Student: The target is the molybdopterin synthase sulfur carrier subunit from Chloroflexota: MDDHINLTVEFYGTSRQAADTSQLNIEIPSDNSVLWSDITTTLLEKLPGLAGKVIEVGSGCLVSSYAINLNGRHFINQEKTAFKDGDVLIIVPSMAGG

The starting binder is a nanobody: QVQLQESGGGLVQAGGSLRLSCAASGSISSDSALTWYRQAPGKQREWVATMLSSGIALYASSVEGRFTLSRDNAKNTVYLQMNSLKPEDTAVYYCNLEQDLDEYWGQGTQVTVSS

Predicted structure:
């Protein structure tokens, strides 16, 4: 049984500049699914440039000028989503603010 | 080095259609993404649509169902087909290419939708 969830986060627009990379593959210990808070913990450890620019520091919420598309299929409310192995989170700028 | 050239803008009546082109000269990498932004007078630049290198197209909710991205790889060109145009679509439309950490912008093309 695989005890890890492997995810890919892809950055577009100003989030790519904040991340200083186009994507990050992350591996989180879990046997079925992970939450947004698990993902942001790893993202801020590996890509500290996201803090305050893409991910709000205290709350861990996605900054409102961004949105996440899941697997290239649809935009999600990441705080209500359980992510599974192989998921690709695509972060793009949105209309909300600049 | 990449240069981008937008074309296809113009004046059109509400309900009409336009097709914008963004032609790229130079080398395009496999991790590239091409994005259309627009900016209306007195407003911030707004994301419209992105063509990922995989061929997947993503759209802002304000244009989804009306705008369609397509790509002609032989010409290094991405098209934005804009149907059912509304006066609020009036803006300068910019194409943007991202590859690795490099970013390239076109000069913009004006789209004006009259009522």
């Amino acid at each position: 049984m695989d005890d890890h969830i492997n995810l890919t986060v892809e950055f577009y627009g100003t989030s790519r500049q904040a991340a200083d990379t186009s994507q990050l593959n992350i591996e989180i210990p879990s046997d079925n699914s992970v939450l947004w808070s698990d993902i942001t913990t790893t993202l801020l450890e590996k890509l500290p440039g996201l803090a305050g620019k893409v991910i709000e520091v205290g709350s861990g919420c996605l900054v409102s000028s961004y949105a996440i598309n899941l697997n290239g299929r649809h935009f999600i409310n990441q705080e209500k989503t359980a992510f599974k192995d192989g998921d690709v989170l695509i972060i793009v700028p949105s209309m909300a603010g600049g | 080095q990449v240069q981008l050239q937008e074309s296809g803008g113009g004046l059109v009546q509400a309900g009409g259609s336009l097709r914008l082109s963004c032609a790229a000269s130079g080398s395009i990498s496999s991790d590239s993404a091409l994005t259309w932004y627009r900016q209306a007078p007195g407003k911030q630049r707004e994301w419209v649509a992105t063509m990922l290198s995989s061929g997947i197209a993503l759209y802002a909710s304000s244009v989804e169902g009306r705008f369609t991205l397509s790509r002609d790889n032989a010409k290094n060109t991405v098209y934005l087909q804009m149907n059912s145009l509304k006066p609020e679509d009036t803006a300068v439309y910019y194409c943007n290419l991202e590859q690795d950490l490099d970013e390239y912008w076109g000069q913009g093309t004006q789209v004006t939708v009259s009522s």

How does it sit?

Tutor: Numbering each chain sequentially, the binder's Ala33 in CDR1 and Leu52 in CDR2 rest against target Tyr12. Framework Trp47 covers target Val92, Pro93 and Ser94, and Glu46 meets Met95. CDR2 also touches target Asn69 and Gly72, while CDR3 lies along Gly13, Arg16, Asp20 and Thr21. These structures and all the binding effects are computed, so however plausible, they remain predictions. Each design is compared with the baseline, the best so far.

Student: Binder Asp100, in CDR3, hydrogen-bonds through its backbone to target Arg16. Does Asp100Ile bind more tightly or more loosely?

Tutor: Neither; predicted binding is about the same. The bond survives, probably because it needs no particular side chain. Binder Leu101 gains contact with Arg16 as Glu98 loses it.

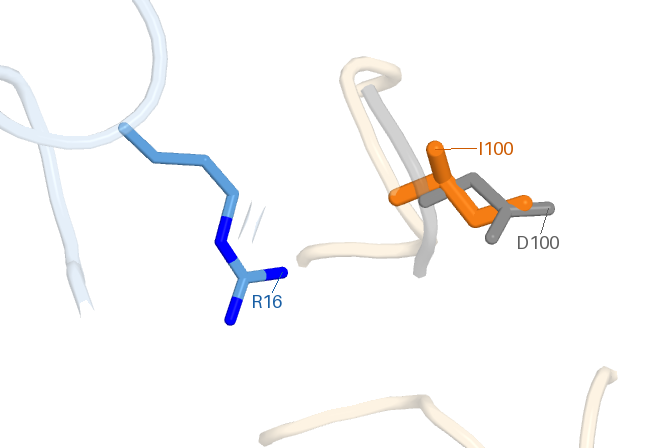
Asp100Ile beside target Arg16, with the old side chain gray, the new one orange and target residues blue. Each close-up shows one of several predicted models, with close polar atoms joined by dashes; a bond that most other predictions lack is treated as absent in the text.

Student: Binder Glu98 hydrogen-bonds to the backbone of target Gly13 and touches Gly13 and Arg16. Is Glu98Asn a worse binder?

Tutor: No, it is expected to bind about as well. Asparagine keeps the bond and the Arg16 contact, so the negative charge seems dispensable. Binder Tyr37 also picks up target Pro93.

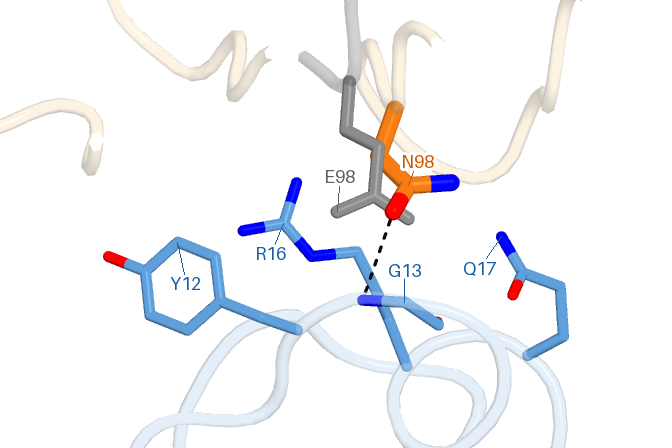
Glu98Asn with target Tyr12, Gly13, Arg16 and Gln17.

Student: Binder Gln99 grazes target Arg16, Asp100 bonds to it, and Leu101 lies against Asp20 and Thr21. How do Gln99Arg, Asp100Tyr and Leu101His together affect recognition?

Tutor: Predicted recognition suffers badly, and no reliable pose emerges. An arginine near Arg16 or the loss of leucine could hurt, but the effects can't be separated.

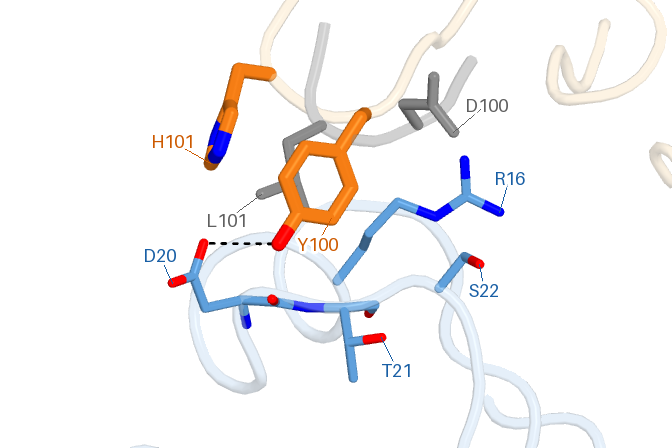
Leu101His and Asp100Tyr with target Arg16, Asp20, Thr21 and Ser22.

Student: Back at Glu98, which meets target Gly13 and Arg16, does Glu98Gln tighten or loosen binding?

Tutor: It tightens it in the prediction, and becomes the baseline. Glutamine has the same reach without the charge. The contacts are unchanged, so they don't explain the gain.

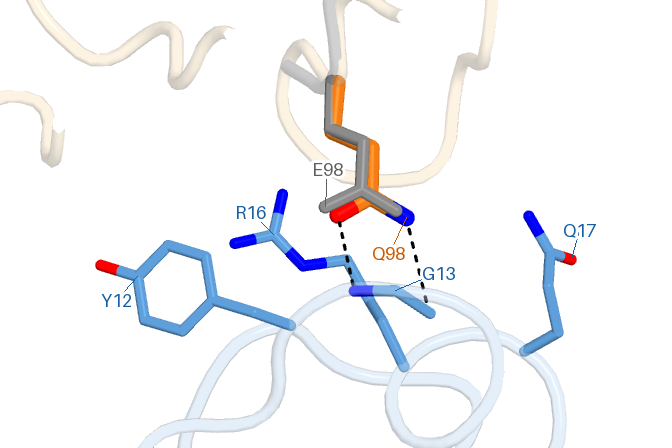
Glu98Gln with target Tyr12, Gly13, Arg16 and Gln17.

Student: Binder Leu52 touches target Tyr12, Leu58 touches Asn69, and Gln98 bonds to Gly13. Is the design with Leu52Val, Leu58Tyr and Gln98Trp worse?

Tutor: Yes, it is predicted to bind far worse, with no dependable pose. Two bulky rings may crowd the interface while valine shortens the reach toward Tyr12, but no single mutation can be blamed.

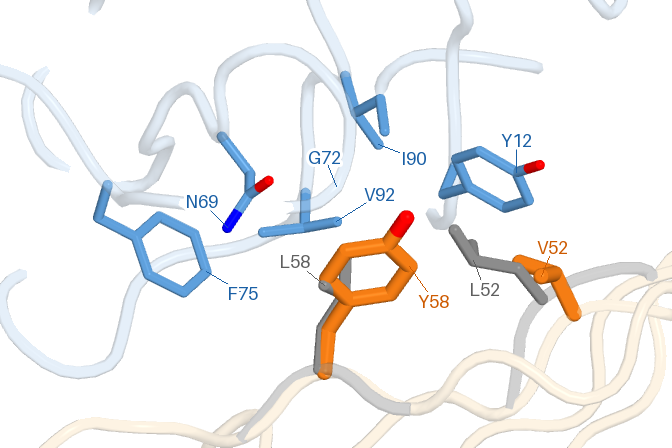
Leu58Tyr and Leu52Val laid onto the earlier design's pose, with target Tyr12, Asn69, Gly72, Phe75, Ile90 and Val92.

Student: Binder Ala57, in CDR2, has no lasting target contact, while Gln98 and Asp100 bond to Gly13 and Arg16. What do Ala57Pro, Gln98Glu and Asp100Gly do to recognition?

Tutor: Computed recognition improves, and all three carry forward. Both bonds persist, and Pro57 stays off the target. Proline restricts a backbone and glycine frees it, so loop shape may be responsible, though no mutation earns the credit alone.

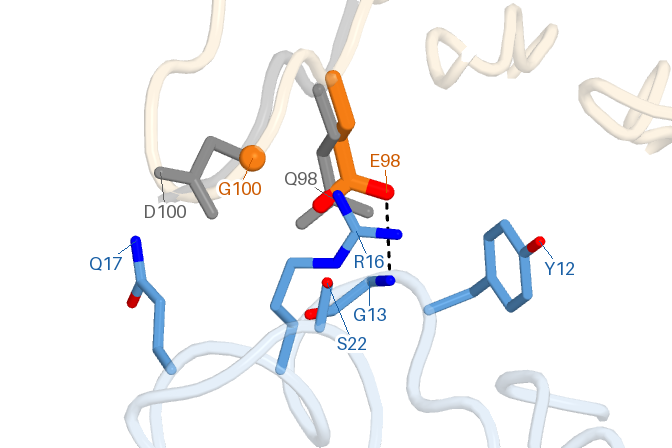
Gln98Glu and Asp100Gly with target Tyr12, Gly13, Arg16, Gln17 and Ser22.

Student: The restored Glu98 bonds to target Gly13 and leans on Arg16. Is Glu98Thr tighter or looser?

Tutor: Much looser, as modelled. Threonine only brushes those residues, and binder Gly100 loses its backbone bond to Arg16 too. A short side chain that branches near the backbone probably can't reach Gly13 as glutamate, glutamine and asparagine do.

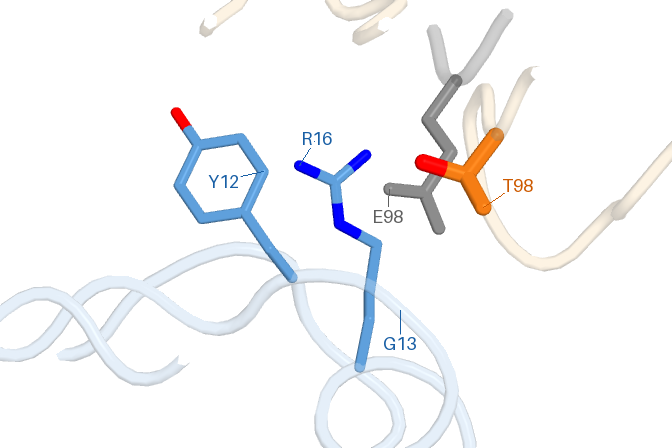
Glu98Thr with target Tyr12, Gly13 and Arg16.

Student: Binder Ile56 sits on target Gly72, Leu101 on Arg16, Asp20 and Thr21, and Glu103, in CDR3, makes no consistent contact. Do Ile56Phe, Leu101Met and Glu103Arg make a worse binder?

Tutor: Yes, predicted binding is far worse. Yet Phe56 and Met101 keep the same partners, and Arg103 adds target Gly13. The contacts reveal neither the cause nor which mutation matters.

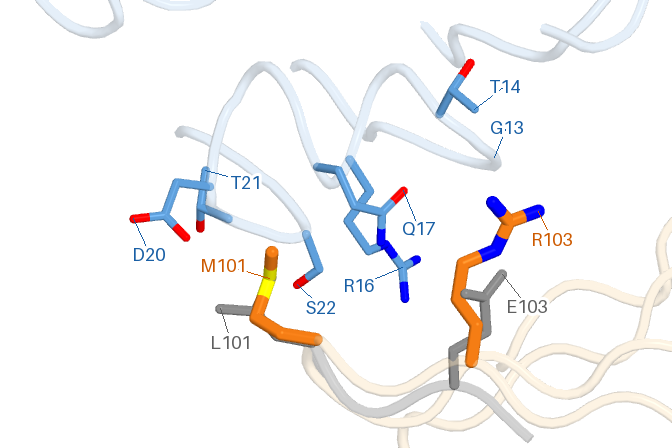
Leu101Met and Glu103Arg with target Gly13, Thr14, Arg16, Gln17, Asp20, Thr21 and Ser22.

Student: Binder Ser53, in CDR2, has no steady hold on the target. What is the effect of Ser53Pro on recognition?

Tutor: It improves greatly in the prediction, giving a new baseline. Pro53 settles against target Tyr12. Proline's compact ring often pairs well with an aromatic ring, and it may also steady the loop.

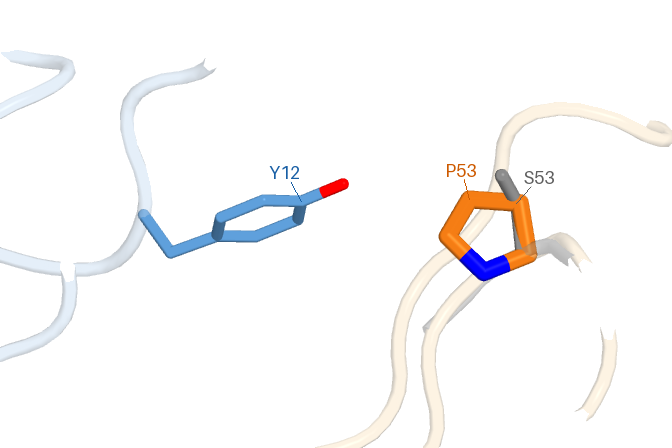
Ser53Pro beside target Tyr12.

Student: Binder Ala33 also touches that tyrosine. Does Ala33Leu bind more tightly or more loosely?

Tutor: Far more loosely by prediction, and its placement becomes uncertain. The likely reason is that a methyl group fits beside Tyr12 where leucine has no room.

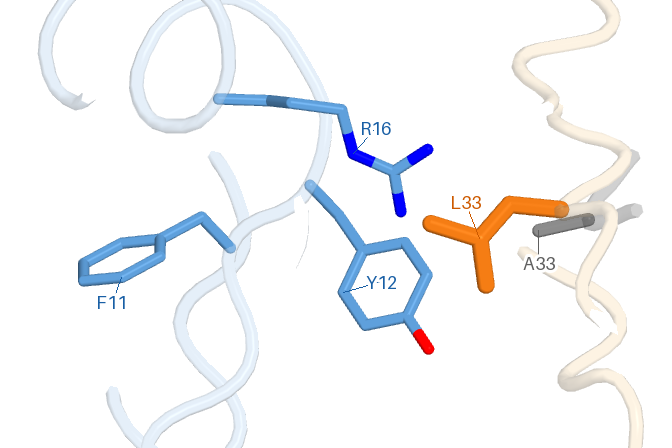
Ala33Leu laid onto the earlier design's pose, with target Phe11, Tyr12 and Arg16.

Student: Binder Leu58 contacts target Asn69 and Gly72, while Glu98 and Gly100 bond to Gly13 and Arg16. Is binding worse with Leu58Phe, Glu98Asp and Gly100Asp?

Tutor: Yes, it is expected to be much worse. Phe58 reaches target Asn69, Phe75, Ile90 and Val92. Both aspartates bond to Arg16 through their backbones, and Asp98 also holds Gly13 and touches Tyr12. However, binder Trp47 loses Val92 and Leu101 loses Arg16. New contacts may be displacing useful ones, though the cause isn't isolated.

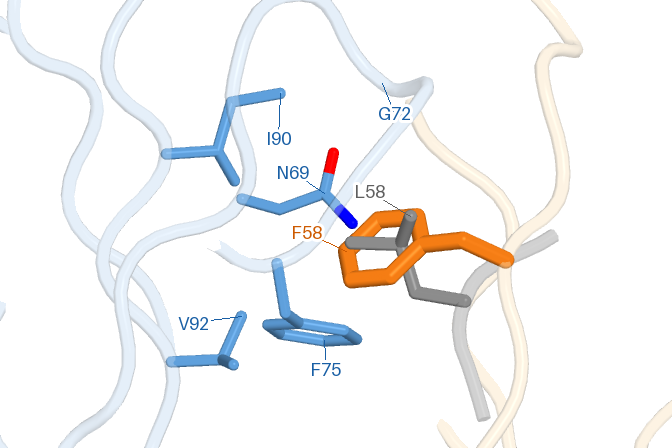
Leu58Phe with target Asn69, Gly72, Phe75, Ile90 and Val92.

Student: Binder Glu103 has no regular partner on the target. How does Glu103Ser affect recognition?

Tutor: Modelled recognition looks essentially the same. Serine stays clear of the target as well, so removing this charge apparently matters little.

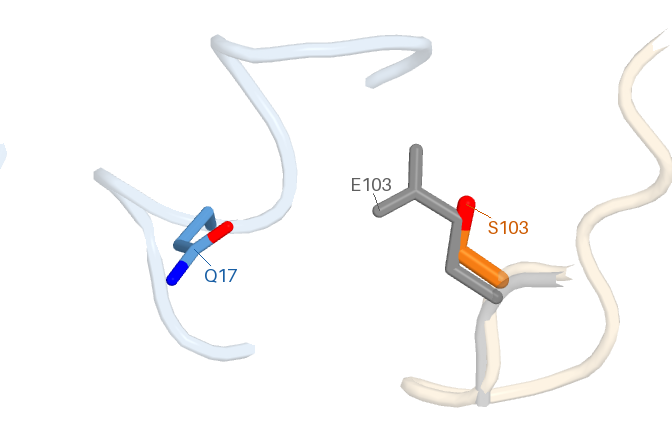
Glu103Ser near target Gln17.

Student: Binder Pro53 rests on target Tyr12. Is Pro53Gln tighter or looser?

Tutor: Looser, according to the prediction. Glutamine leaves Tyr12 and hydrogen-bonds to target Gln23. That polar bond seems a poor trade for proline's fit and rigidity.

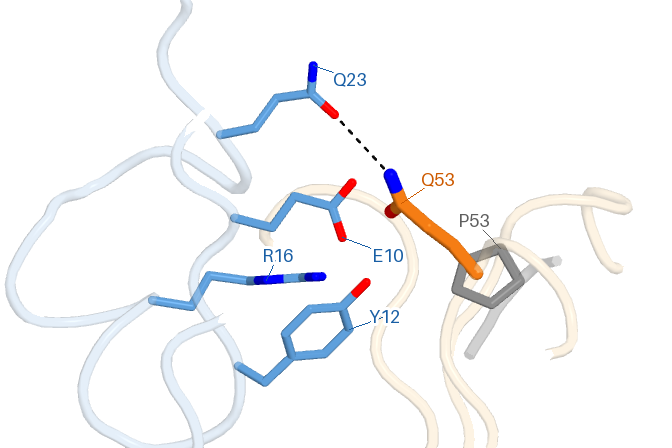
Pro53Gln with target Glu10, Tyr12, Arg16 and Gln23.

Student: Binder Leu101 lies across target Arg16, Asp20 and Thr21. Is Leu101Asn a worse binder?

Tutor: Yes, by a wide computed margin. Asparagine bonds to Asp20 but gives up leucine's packing. Even polar residues have carbon-rich stretches, and these appear to favor a nonpolar partner.

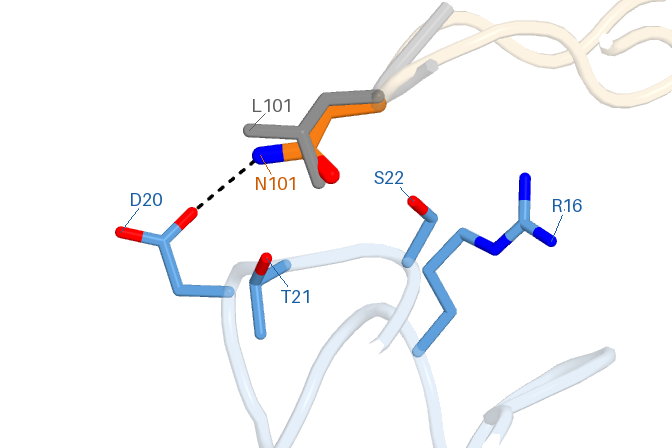
Leu101Asn with target Arg16, Asp20, Thr21 and Ser22.

Student: Returning to Pro53 against target Tyr12, what does Pro53Phe do to recognition?

Tutor: Predicted recognition suffers heavily. Phe53 touches target Glu10, Tyr12 and Arg16, and its backbone bonds to Tyr12. Binder Thr50 also meets Tyr12, and Leu101's backbone bonds to Gln17. These additions don't explain the loss, but like serine and glutamine, phenylalanine lacks proline's backbone constraint, which may be what counts.

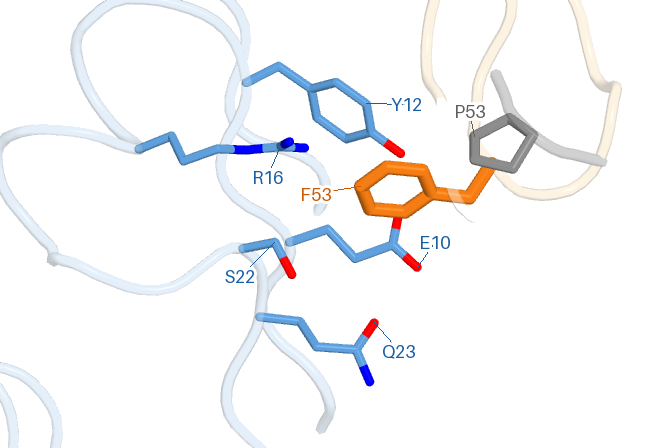
Pro53Phe with target Glu10, Tyr12, Arg16, Ser22 and Gln23.

Student: Binder Ile56 touches target Gly72. Does Ile56Thr tighten or loosen binding?

Tutor: Neither; it should bind about as well, as modelled. Threonine keeps the contact, suggesting that a smaller, more polar branched residue suffices.

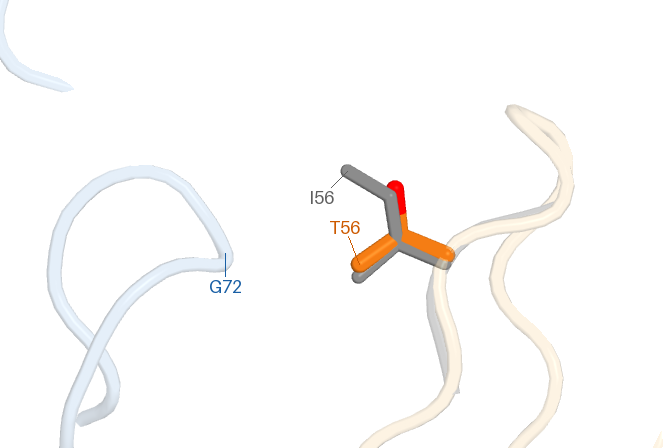
Ile56Thr beside target Gly72.

Student: And Leu101, on target Arg16, Asp20 and Thr21: is the binder worse after Leu101Val?

Tutor: No, predicted binding is about the same. Valine loses Arg16 but still covers Asp20 and Thr21. Set beside asparagine, this suggests that nonpolar contact there matters more than length.

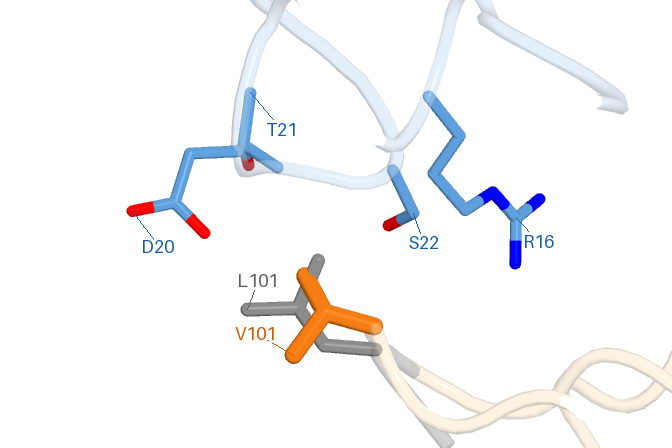
Leu101Val with target Arg16, Asp20, Thr21 and Ser22.

Student: Which design is best overall?

Tutor: The one carrying Ser53Pro, Ala57Pro and Asp100Gly, with Glu98 as it began. It is predicted to bind far better than the start, through a confidently modelled interface: QVQLQESGGGLVQAGGSLRLSCAASGSISSDSALTWYRQAPGKQREWVATMLPSGIPLYASSVEGRFTLSRDNAKNTVYLQMNSLKPEDTAVYYCNLEQGLDEYWGQGTQVTVSS

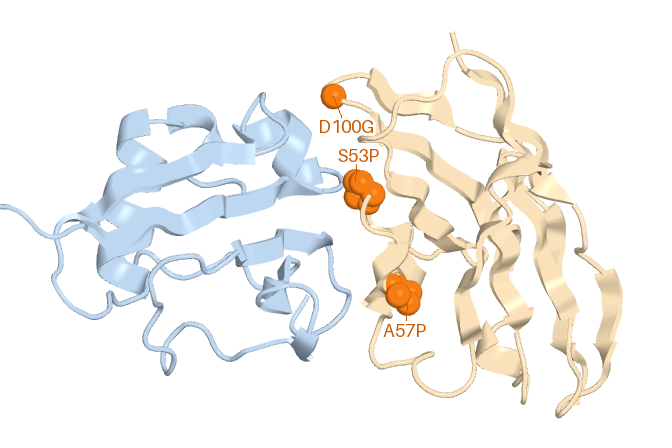
The final complex, with the target pale blue, the binder pale orange and side chains that differ from the start as orange spheres.

Student: So what does this target want from a binder?

Tutor: The predictions favor a close, nonpolar fit around target Tyr12, from a small Ala33, Leu52 and especially Pro53. The best design also keeps Trp47 over target Phe75, Val92 and Pro93, and Leu58 against Asn69 and Gly72. In CDR3, they favor a side chain at 98 that can hydrogen-bond to the Gly13 backbone, such as glutamate or glutamine, a backbone at 100 placed to bond with Arg16, and leucine or valine at 101 over Asp20 and Thr21. Pro57 and Gly100 have support only in combination, while 56 tolerates threonine and 103 serine.

They disfavor leucine at 33, replacing Pro53, threonine at 98 and asparagine at 101. Aromatic residues at 58 appear only in combinations that fare poorly, so they call for caution. Extra contacts alone are no sign of better predicted binding.